Mutations in a minibinder against a DUF6624 protein

The target was a DUF6624 domain-containing protein from Weeksellaceae.

Target sequence: MKKYGYPGKALVGDTLNTAVWYVIQHSELPIIEKYFPLIEQANKKGEVQTRHVAMMKDRMLMYQGKEQIYGTQGAGRLIIDPETHKEEWINFIWPIKNPEKVNELRRSVGIQMPVEEYAKSMEIDYSKKYTIEEIEKLKKKLDLPSIKTF

Starting binder sequence: MLEELIEKALDLMEKSGINVKPLRKMDYNDEDFLMVLDEYFHLYAKFAPFYEEMKKLLYEIIAEAAKERQ

A model of the two together, with the target as the first chain:
């Protein structure tokens, strides 16, 4: 059950530090929270890109039910219209803490693509923005037990 | 080598029913490409057939991209 601690550059080399980021990035919230400080330390040594730290921070915030900083994370919901029973999958950019500053913040961590272009590349209609409260109300109001929450 | 891995991942996503046309139009050497690819994996691929193979391919892509930046 217990694993080796997540190593830094000295233990596994430069290529594997990026691989370690990938494994943590795709883990459940407790693992992300546990190892995020290691990823920050690796970034200070130049072993993990700053954009990847930002992506992990945003994923952690999203899984915690909090607004993200850099707009790097999206989510999806399956919506069933209660009157017509038509199914509609919606994808959206997860709520952003400071949307008017988000593109400045993205650039500060090395992400050149504005959030609007990012949403378009994901086929997301960014003109519709959601708050955490709206996401929660939508799920409860529609009573869709199959909607996956993040 | 990196391009081959990316095309493999896109082919596998497409075989799984994911629309990858927006990704195929991107410059694979763009610094932001891997962010988009990772989010496609997060949004779409986790529920697809071949998920574990796609996960391995994404891991290999990330590792190869890191080597090319050295």
């Amino acid at each position: 059950m217990k694993k080796y601690g997540y190593p830094g550059k000295a233990l596994v080399g430069d290529t594997l530090n990026t691989a370690v980021w990938y494994v943590i990035q795709h883990s459940e919230l407790p693992i992300i929270e546990k190892y995020f400080p290691l990823i920050e330390q690796a970034n200070k040594k130049g072993e993990v890109q700053t954009r990847h730290v930002a992506m992990m921070k945003d994923r952690m915030l999203m899984y915690q039910g909090k607004e993200q900083i850099y707009g790097t994370q999206g989510a999806g919901r399956l919506i069933i219209d209660p009157e017509t029973h038509k199914e509609e999958w919606i994808n959206f950019i997860w709520p952003i803490k400071n949307p008017e500053k988000v593109n400045e913040l993205r650039r500060s961590v090395g992400i050149q693509m504005p959030v609007e272009e990012y949403a378009k590349s994901m086929e997301i209609d960014y003109s519709k923005k959601y708050t955490i409260e709206e996401i929660e109300k939508l799920k409860k109001k529609l009573d869709l037990p199959s909607i996956k929450t993040f | 080598m990196l391009e081959e891995l990316i095309e493999k991942a896109l082919d596998l996503m497409e075989k799984s029913g994911i629309n990858v046309k927006p990704l195929r139009k991107m410059d694979y050497n763009d610094e932001d490409f891997l962010m988009v690819l990772d989010e496609y994996f997060h949004l779409y691929a986790k529920f697809a057939p071949f998920y574990e193979e796609m996960k391995k391919l994404l891991y290999e892509i990330i590792a190869e991209a890191a080597k090319e930046r050295q």

Every structure and effect described here was computed from a model of the interface, and none was measured.

The first mutant, H42D with L58H, was a far poorer predicted binder than the starting design, which remained the current lead. Binder His42 had rested against target Arg59, and binder Leu58 against target Tyr22. The mutant could not be placed reliably on the target, so its contacts were unknown. Aspartate might have seemed a natural partner for arginine, but losing either the histidine ring or the nonpolar leucine could have cost packing.

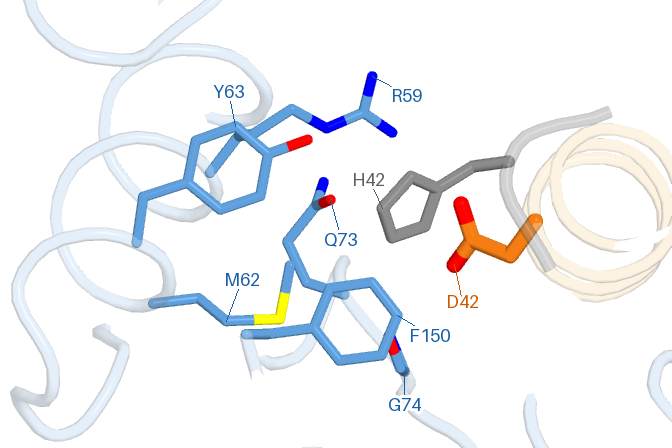
H42D is laid onto the earlier pose, with the old side chain gray, the new one orange and target residues, including Arg59 and Tyr63, blue. Throughout, dashed lines are the polar contacts of just the one model drawn; the text goes by what most predictions agree on, which may be fewer bonds.

M26L was predicted to strengthen binding, and this mutant became the current lead. Met26, in a binder loop, had only grazed target Met113, whereas leucine settled against target Ser121. Elsewhere, binder His42 gained a hydrogen bond to target Arg59, and binder Asp38 lost contact with target Met55. The branched, less flexible side chain may have fitted this spot more snugly.

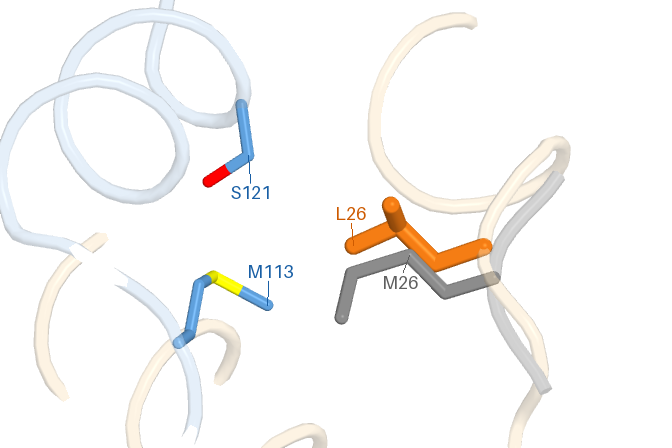
M26L is shown with target Met113 and Ser121.

With V36A, predicted affinity was much lower, and valine was retained. Val36, on binder helix 3, had nestled against target Met113 and Tyr118, and the mutant gave no dependable complex. Removing just two methyl groups probably left this hydrophobic patch underfilled.

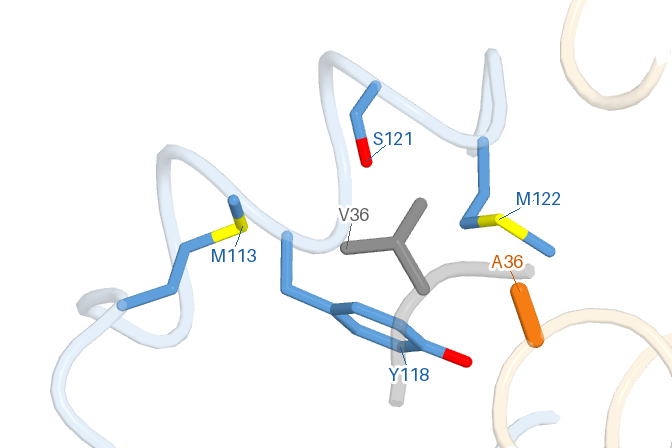
V36A appears among target Met113, Tyr118, Ser121 and Met122.

E39Q and R69E together were expected to reduce affinity and were dropped. On binder helix 3, Gln39 kept the glutamate's hydrogen bond to the backbone of target Gly74 but lost its salt bridge to target Arg59. That arginine paired with binder Asp38 instead and lost its hydrogen bond to binder His42. On helix 4, binder residue 69 went from touching target Gln49 to hydrogen bonding with it. The missing charge at position 39 was a plausible cause, though it was not isolated.

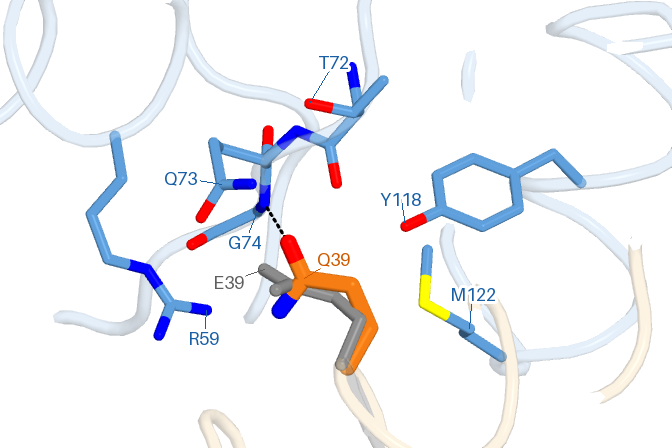
E39Q is shown with nearby target residues, including Arg59, Gly74 and Tyr118.

The mutant carrying F33A and Y59L was a better predicted binder and took over as the current lead. Binder residue 33 had no lasting target contact in either form, while Leu59 on helix 4 lay against target Ala19 and Tyr22, as the tyrosine had. Binder Asp38 gained a hydrogen bond to target Tyr22, binder Val36 replaced Leu26 against target Ser121, and binder Glu31 lost its salt bridge and hydrogen bond to target Arg51. An aliphatic side chain appeared sufficient at position 59, but the gain could not be assigned to either mutation.

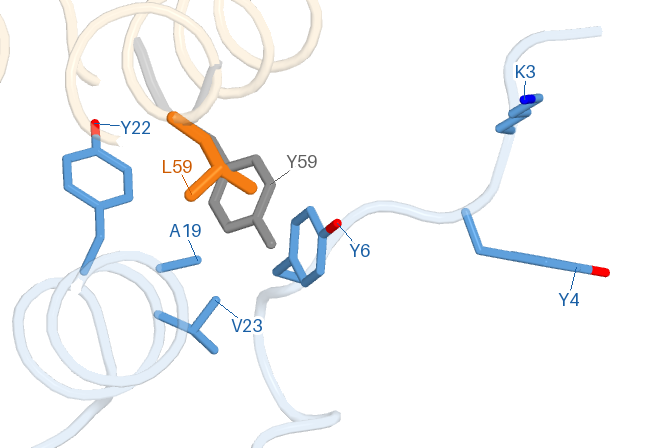
Y59L is drawn with target residues including Ala19, Tyr22 and Val23.

L43A with E53K was predicted to weaken binding sharply, and neither was kept. Leu43 on binder helix 3 had covered Gly74, Ala75 and Asn91 in the target's strands, while binder Glu53 had no persistent contact. No trustworthy binding mode emerged. Alanine was probably too short to reach the strands, although the charge reversal could also have contributed.

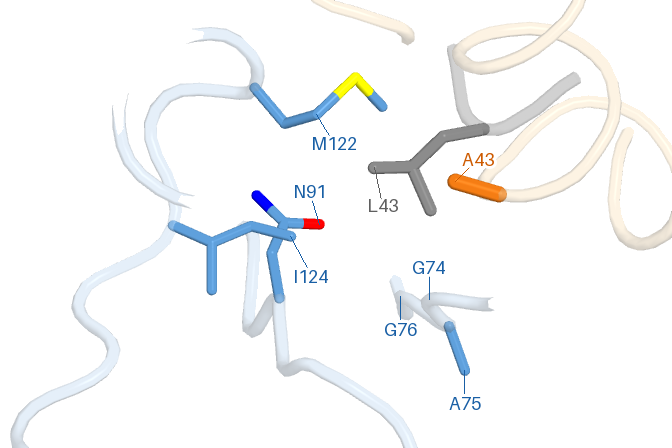
L43A appears beside target residues including Gly74, Ala75 and Asn91.

Predicted affinity was far lower for E31S with A66F, so the current lead stood. Binder Glu31 had leaned on target Arg51, and Ala66 on binder helix 4 had sat against target Thr18. The mutant's position was uncertain. A phenyl ring may have crowded a space suited to a methyl group, or serine may have offered the arginine too little.

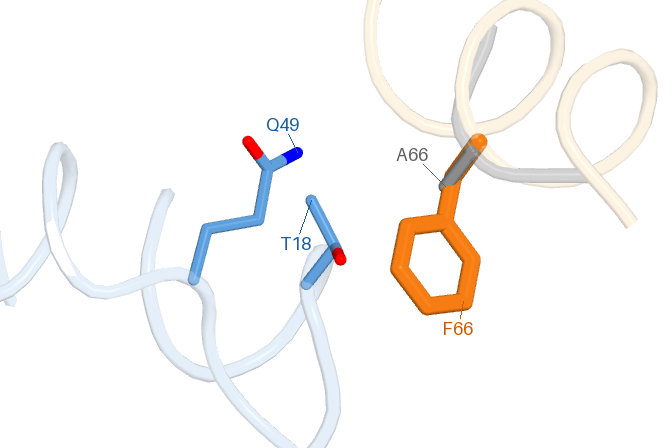
A66F is laid onto the earlier pose beside target Thr18 and Gln49.

A66M alone was predicted to diminish binding and was set aside. Methionine still touched target Thr18, but binder Asp38 lost its hydrogen bond to target Tyr22, while binder Glu31 regained its salt bridge to target Arg51. The added bulk may have shifted the binder, which would also fit the result with phenylalanine.

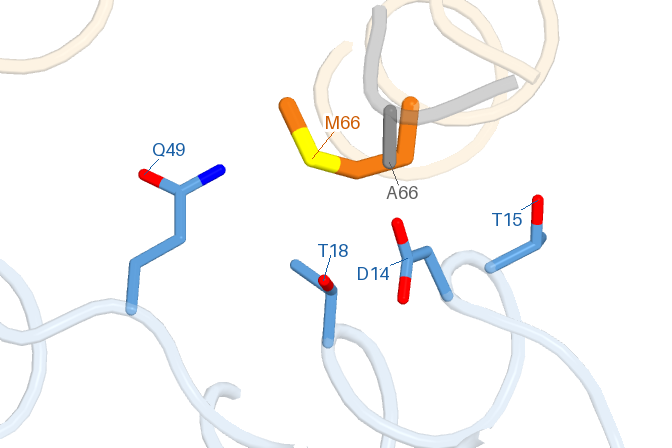
A66M is shown with target Asp14, Thr15, Thr18 and Gln49.

Combining E31R and F41Y gave a much poorer predicted binder, which was discarded. Binder Glu31 had contacted target Arg51, and binder Phe41 had only brushed target Tyr22 and His26. With no reliable complex to inspect, repulsion between the two arginines was one possible explanation, and a poorly accommodated tyrosine hydroxyl was another.

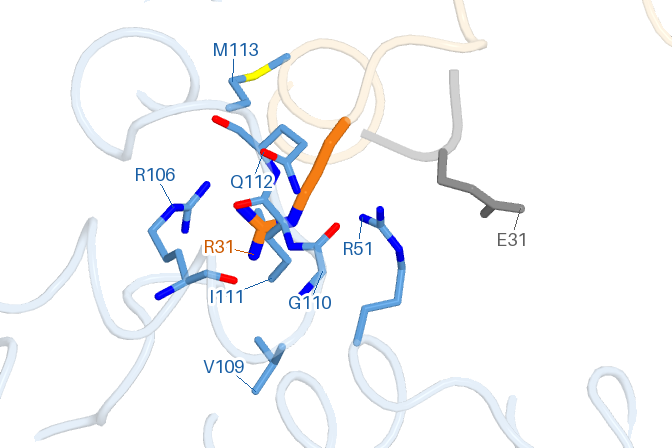
E31R is laid onto the earlier pose near target Arg51, Ile111 and Gln112.

E31L with E39K was expected to reduce affinity greatly and was not carried forward. Binder Glu31 had adjoined target Arg51, and binder Glu39 had formed the salt bridge to target Arg59. The mutant found no convincing fit. It removed an acid from beside each arginine and introduced a lysine that Arg59 would probably repel.

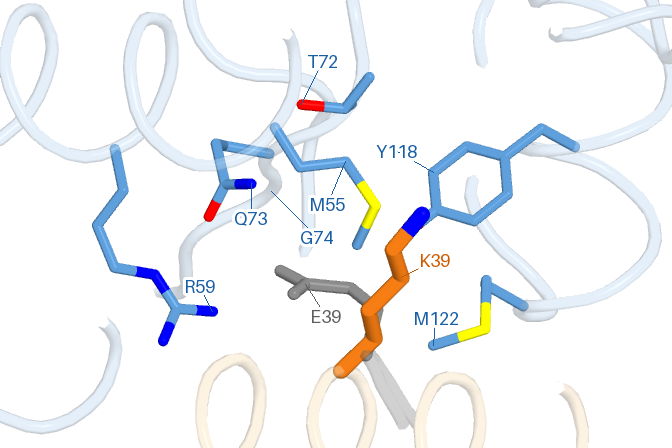
E39K appears with target residues including Met55, Arg59 and Tyr118.

For E39L with L59M, predicted affinity was much lower, and the current lead was unchanged. Binder Leu59 had touched target Ala19 and Tyr22, but the new contacts could not be established. Leucine at binder position 39 could supply neither the salt bridge to target Arg59 nor the side-chain hydrogen bond to target Gly74, making it the likelier cause.

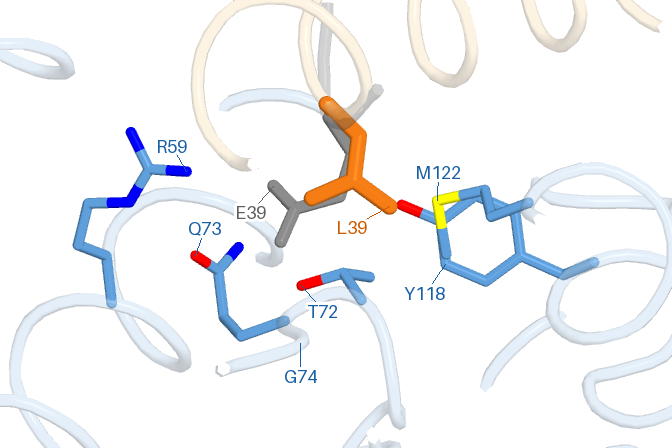
E39L is laid onto the earlier pose among target Arg59, Gln73, Gly74 and Tyr118.

E31M and D38Q were predicted to weaken binding severely, and both were dropped. Asp38 on binder helix 3 had hydrogen bonded to target Tyr22 and His26, and binder Glu31 had lain against target Arg51. The modelled complex was unreliable. The longer, neutral glutamine may have missed those hydrogen bonds, though the loss of Glu31 could also have mattered.

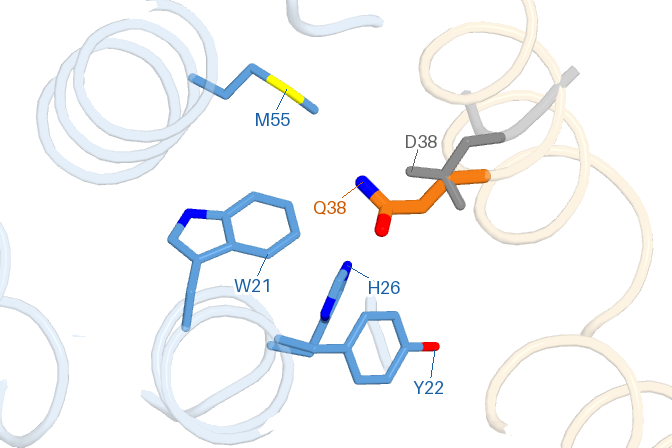
D38Q is shown with target Trp21, Tyr22, His26 and Met55.

F50E with K67E was predicted to boost binding, making this mutant the current lead. Binder loop residue 50 had no regular target contact before or after. On binder helix 4, Glu67 just reached target Thr15, whereas the lysine had lacked a consistent partner. Binder Asp38 and Phe41 also gained packing against target Tyr22 and His26, respectively. The mutated residues' own contacts did little to explain the gain.

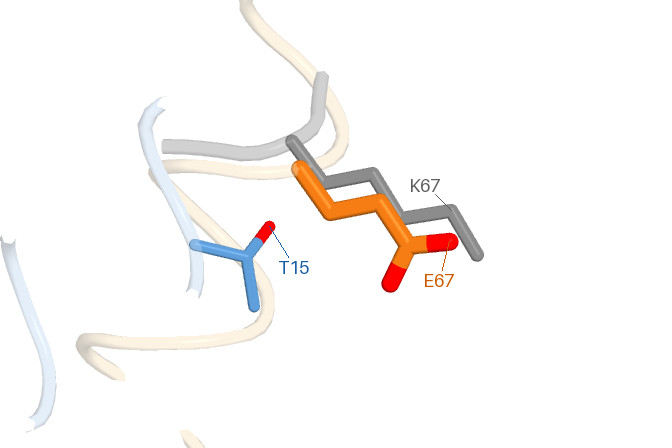
K67E is shown beside target Thr15.

The pair L58I and L59M was expected to enhance affinity and was adopted into the current lead. Both positions on binder helix 4 kept their partners, with Ile58 against target Tyr22 and Met59 against target Ala19 and Tyr22. Binder Lys55 now also met that tyrosine, and binder Met35 added contacts with target Arg51 and Thr72. Reshaping this patch while keeping it hydrophobic may have seated both helices better. The result also pointed to E39L as the problem in the earlier mutant containing L59M.

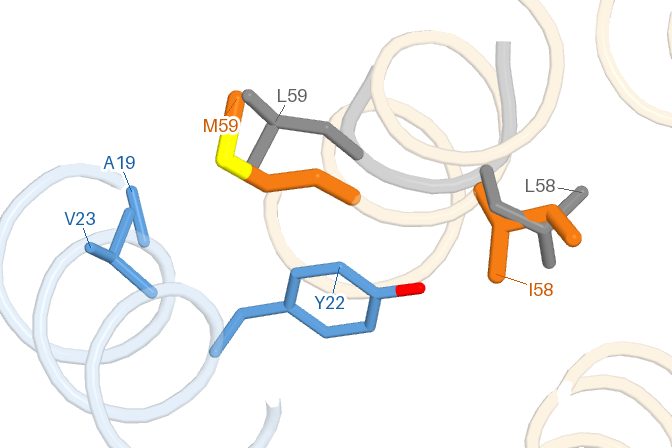
L58I and L59M appear with target Ala19, Tyr22 and Val23.

F47Y with E67D left predicted affinity about the same, so the current lead was kept. Binder loop residue 47 lost its faint contact with target Lys148. Binder Asp67 lay against target Thr15 and preserved the hydrogen bond that Glu67 had by then formed with it, suggesting that either acid could serve.

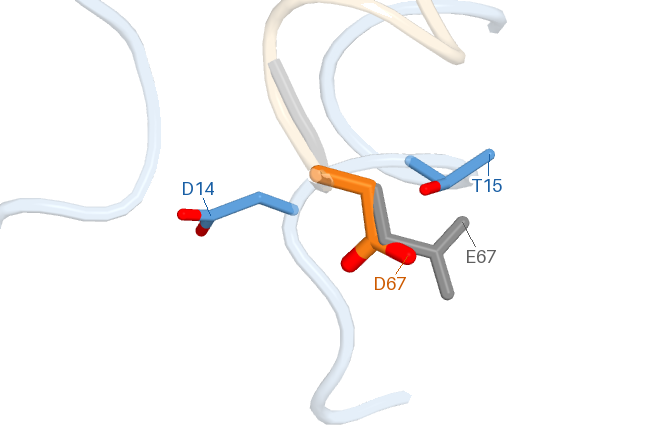
E67D is drawn with target Asp14 and Thr15.

L43M with Q70K made little difference to predicted binding and was not adopted. Binder Met43 kept the leucine's contacts with target Gly74 and Met122 and exchanged Ala75 for Asn91 and Ile124. The binder's terminal residue lost a marginal contact with target Asp14, and binder His42 lost its hydrogen bond to target Arg59. Methionine apparently filled the space over the strands about as well as leucine.

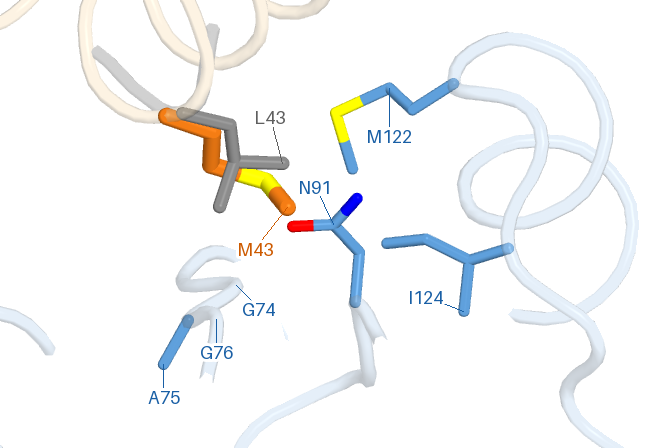
L43M is shown among target residues including Gly74, Asn91, Met122 and Ile124.

The best design overall carried M26L, F33A, F50E, L58I, Y59M and K67E relative to the start. It was a far better predicted binder than the starting design, and its interface was modelled with confidence.

Final binder sequence: MLEELIEKALDLMEKSGINVKPLRKLDYNDEDALMVLDEYFHLYAKFAPEYEEMKKLIMEIIAEAAEERQ

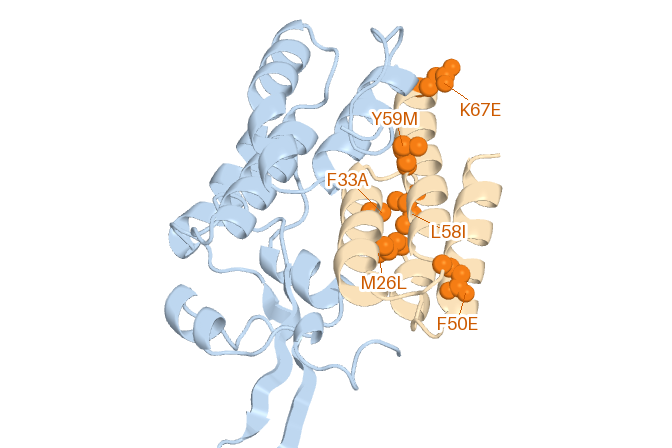
The final complex is shown with the target pale blue, the binder pale orange and the side chains that differ from the start as orange spheres.

The predictions favored a binder whose helix 3 combined acidic and hydrophobic side chains. Glu39 paired with target Arg59 and the Gly74 backbone, Asp38 bonded to target Tyr22 and His26, and His42 bonded to target Arg59 and Tyr63. Val36 filled the patch at target Met113 and Tyr118, and leucine or methionine at position 43 covered the target's strands. Binder Asp32, Met35 and Tyr44 were never varied, but they engaged target Arg51, Met55 and Asn91, respectively. On binder helix 4, the predictions favored isoleucine and methionine at positions 58 and 59 around target Tyr22, and a small residue at 66 against target Thr18. Either acid suited position 67 near target Thr15, and leucine was preferred to methionine at binder loop position 26.

The clearest binder changes to avoid, each predicted to weaken binding on its own, were shrinking Val36 and enlarging Ala66. Predicted affinity was also lower in every mutant that replaced Glu31, Asp38, Glu39, Phe41 or His42, cut Leu43 down to alanine, or put histidine at position 58, although those warnings all rested on paired mutations.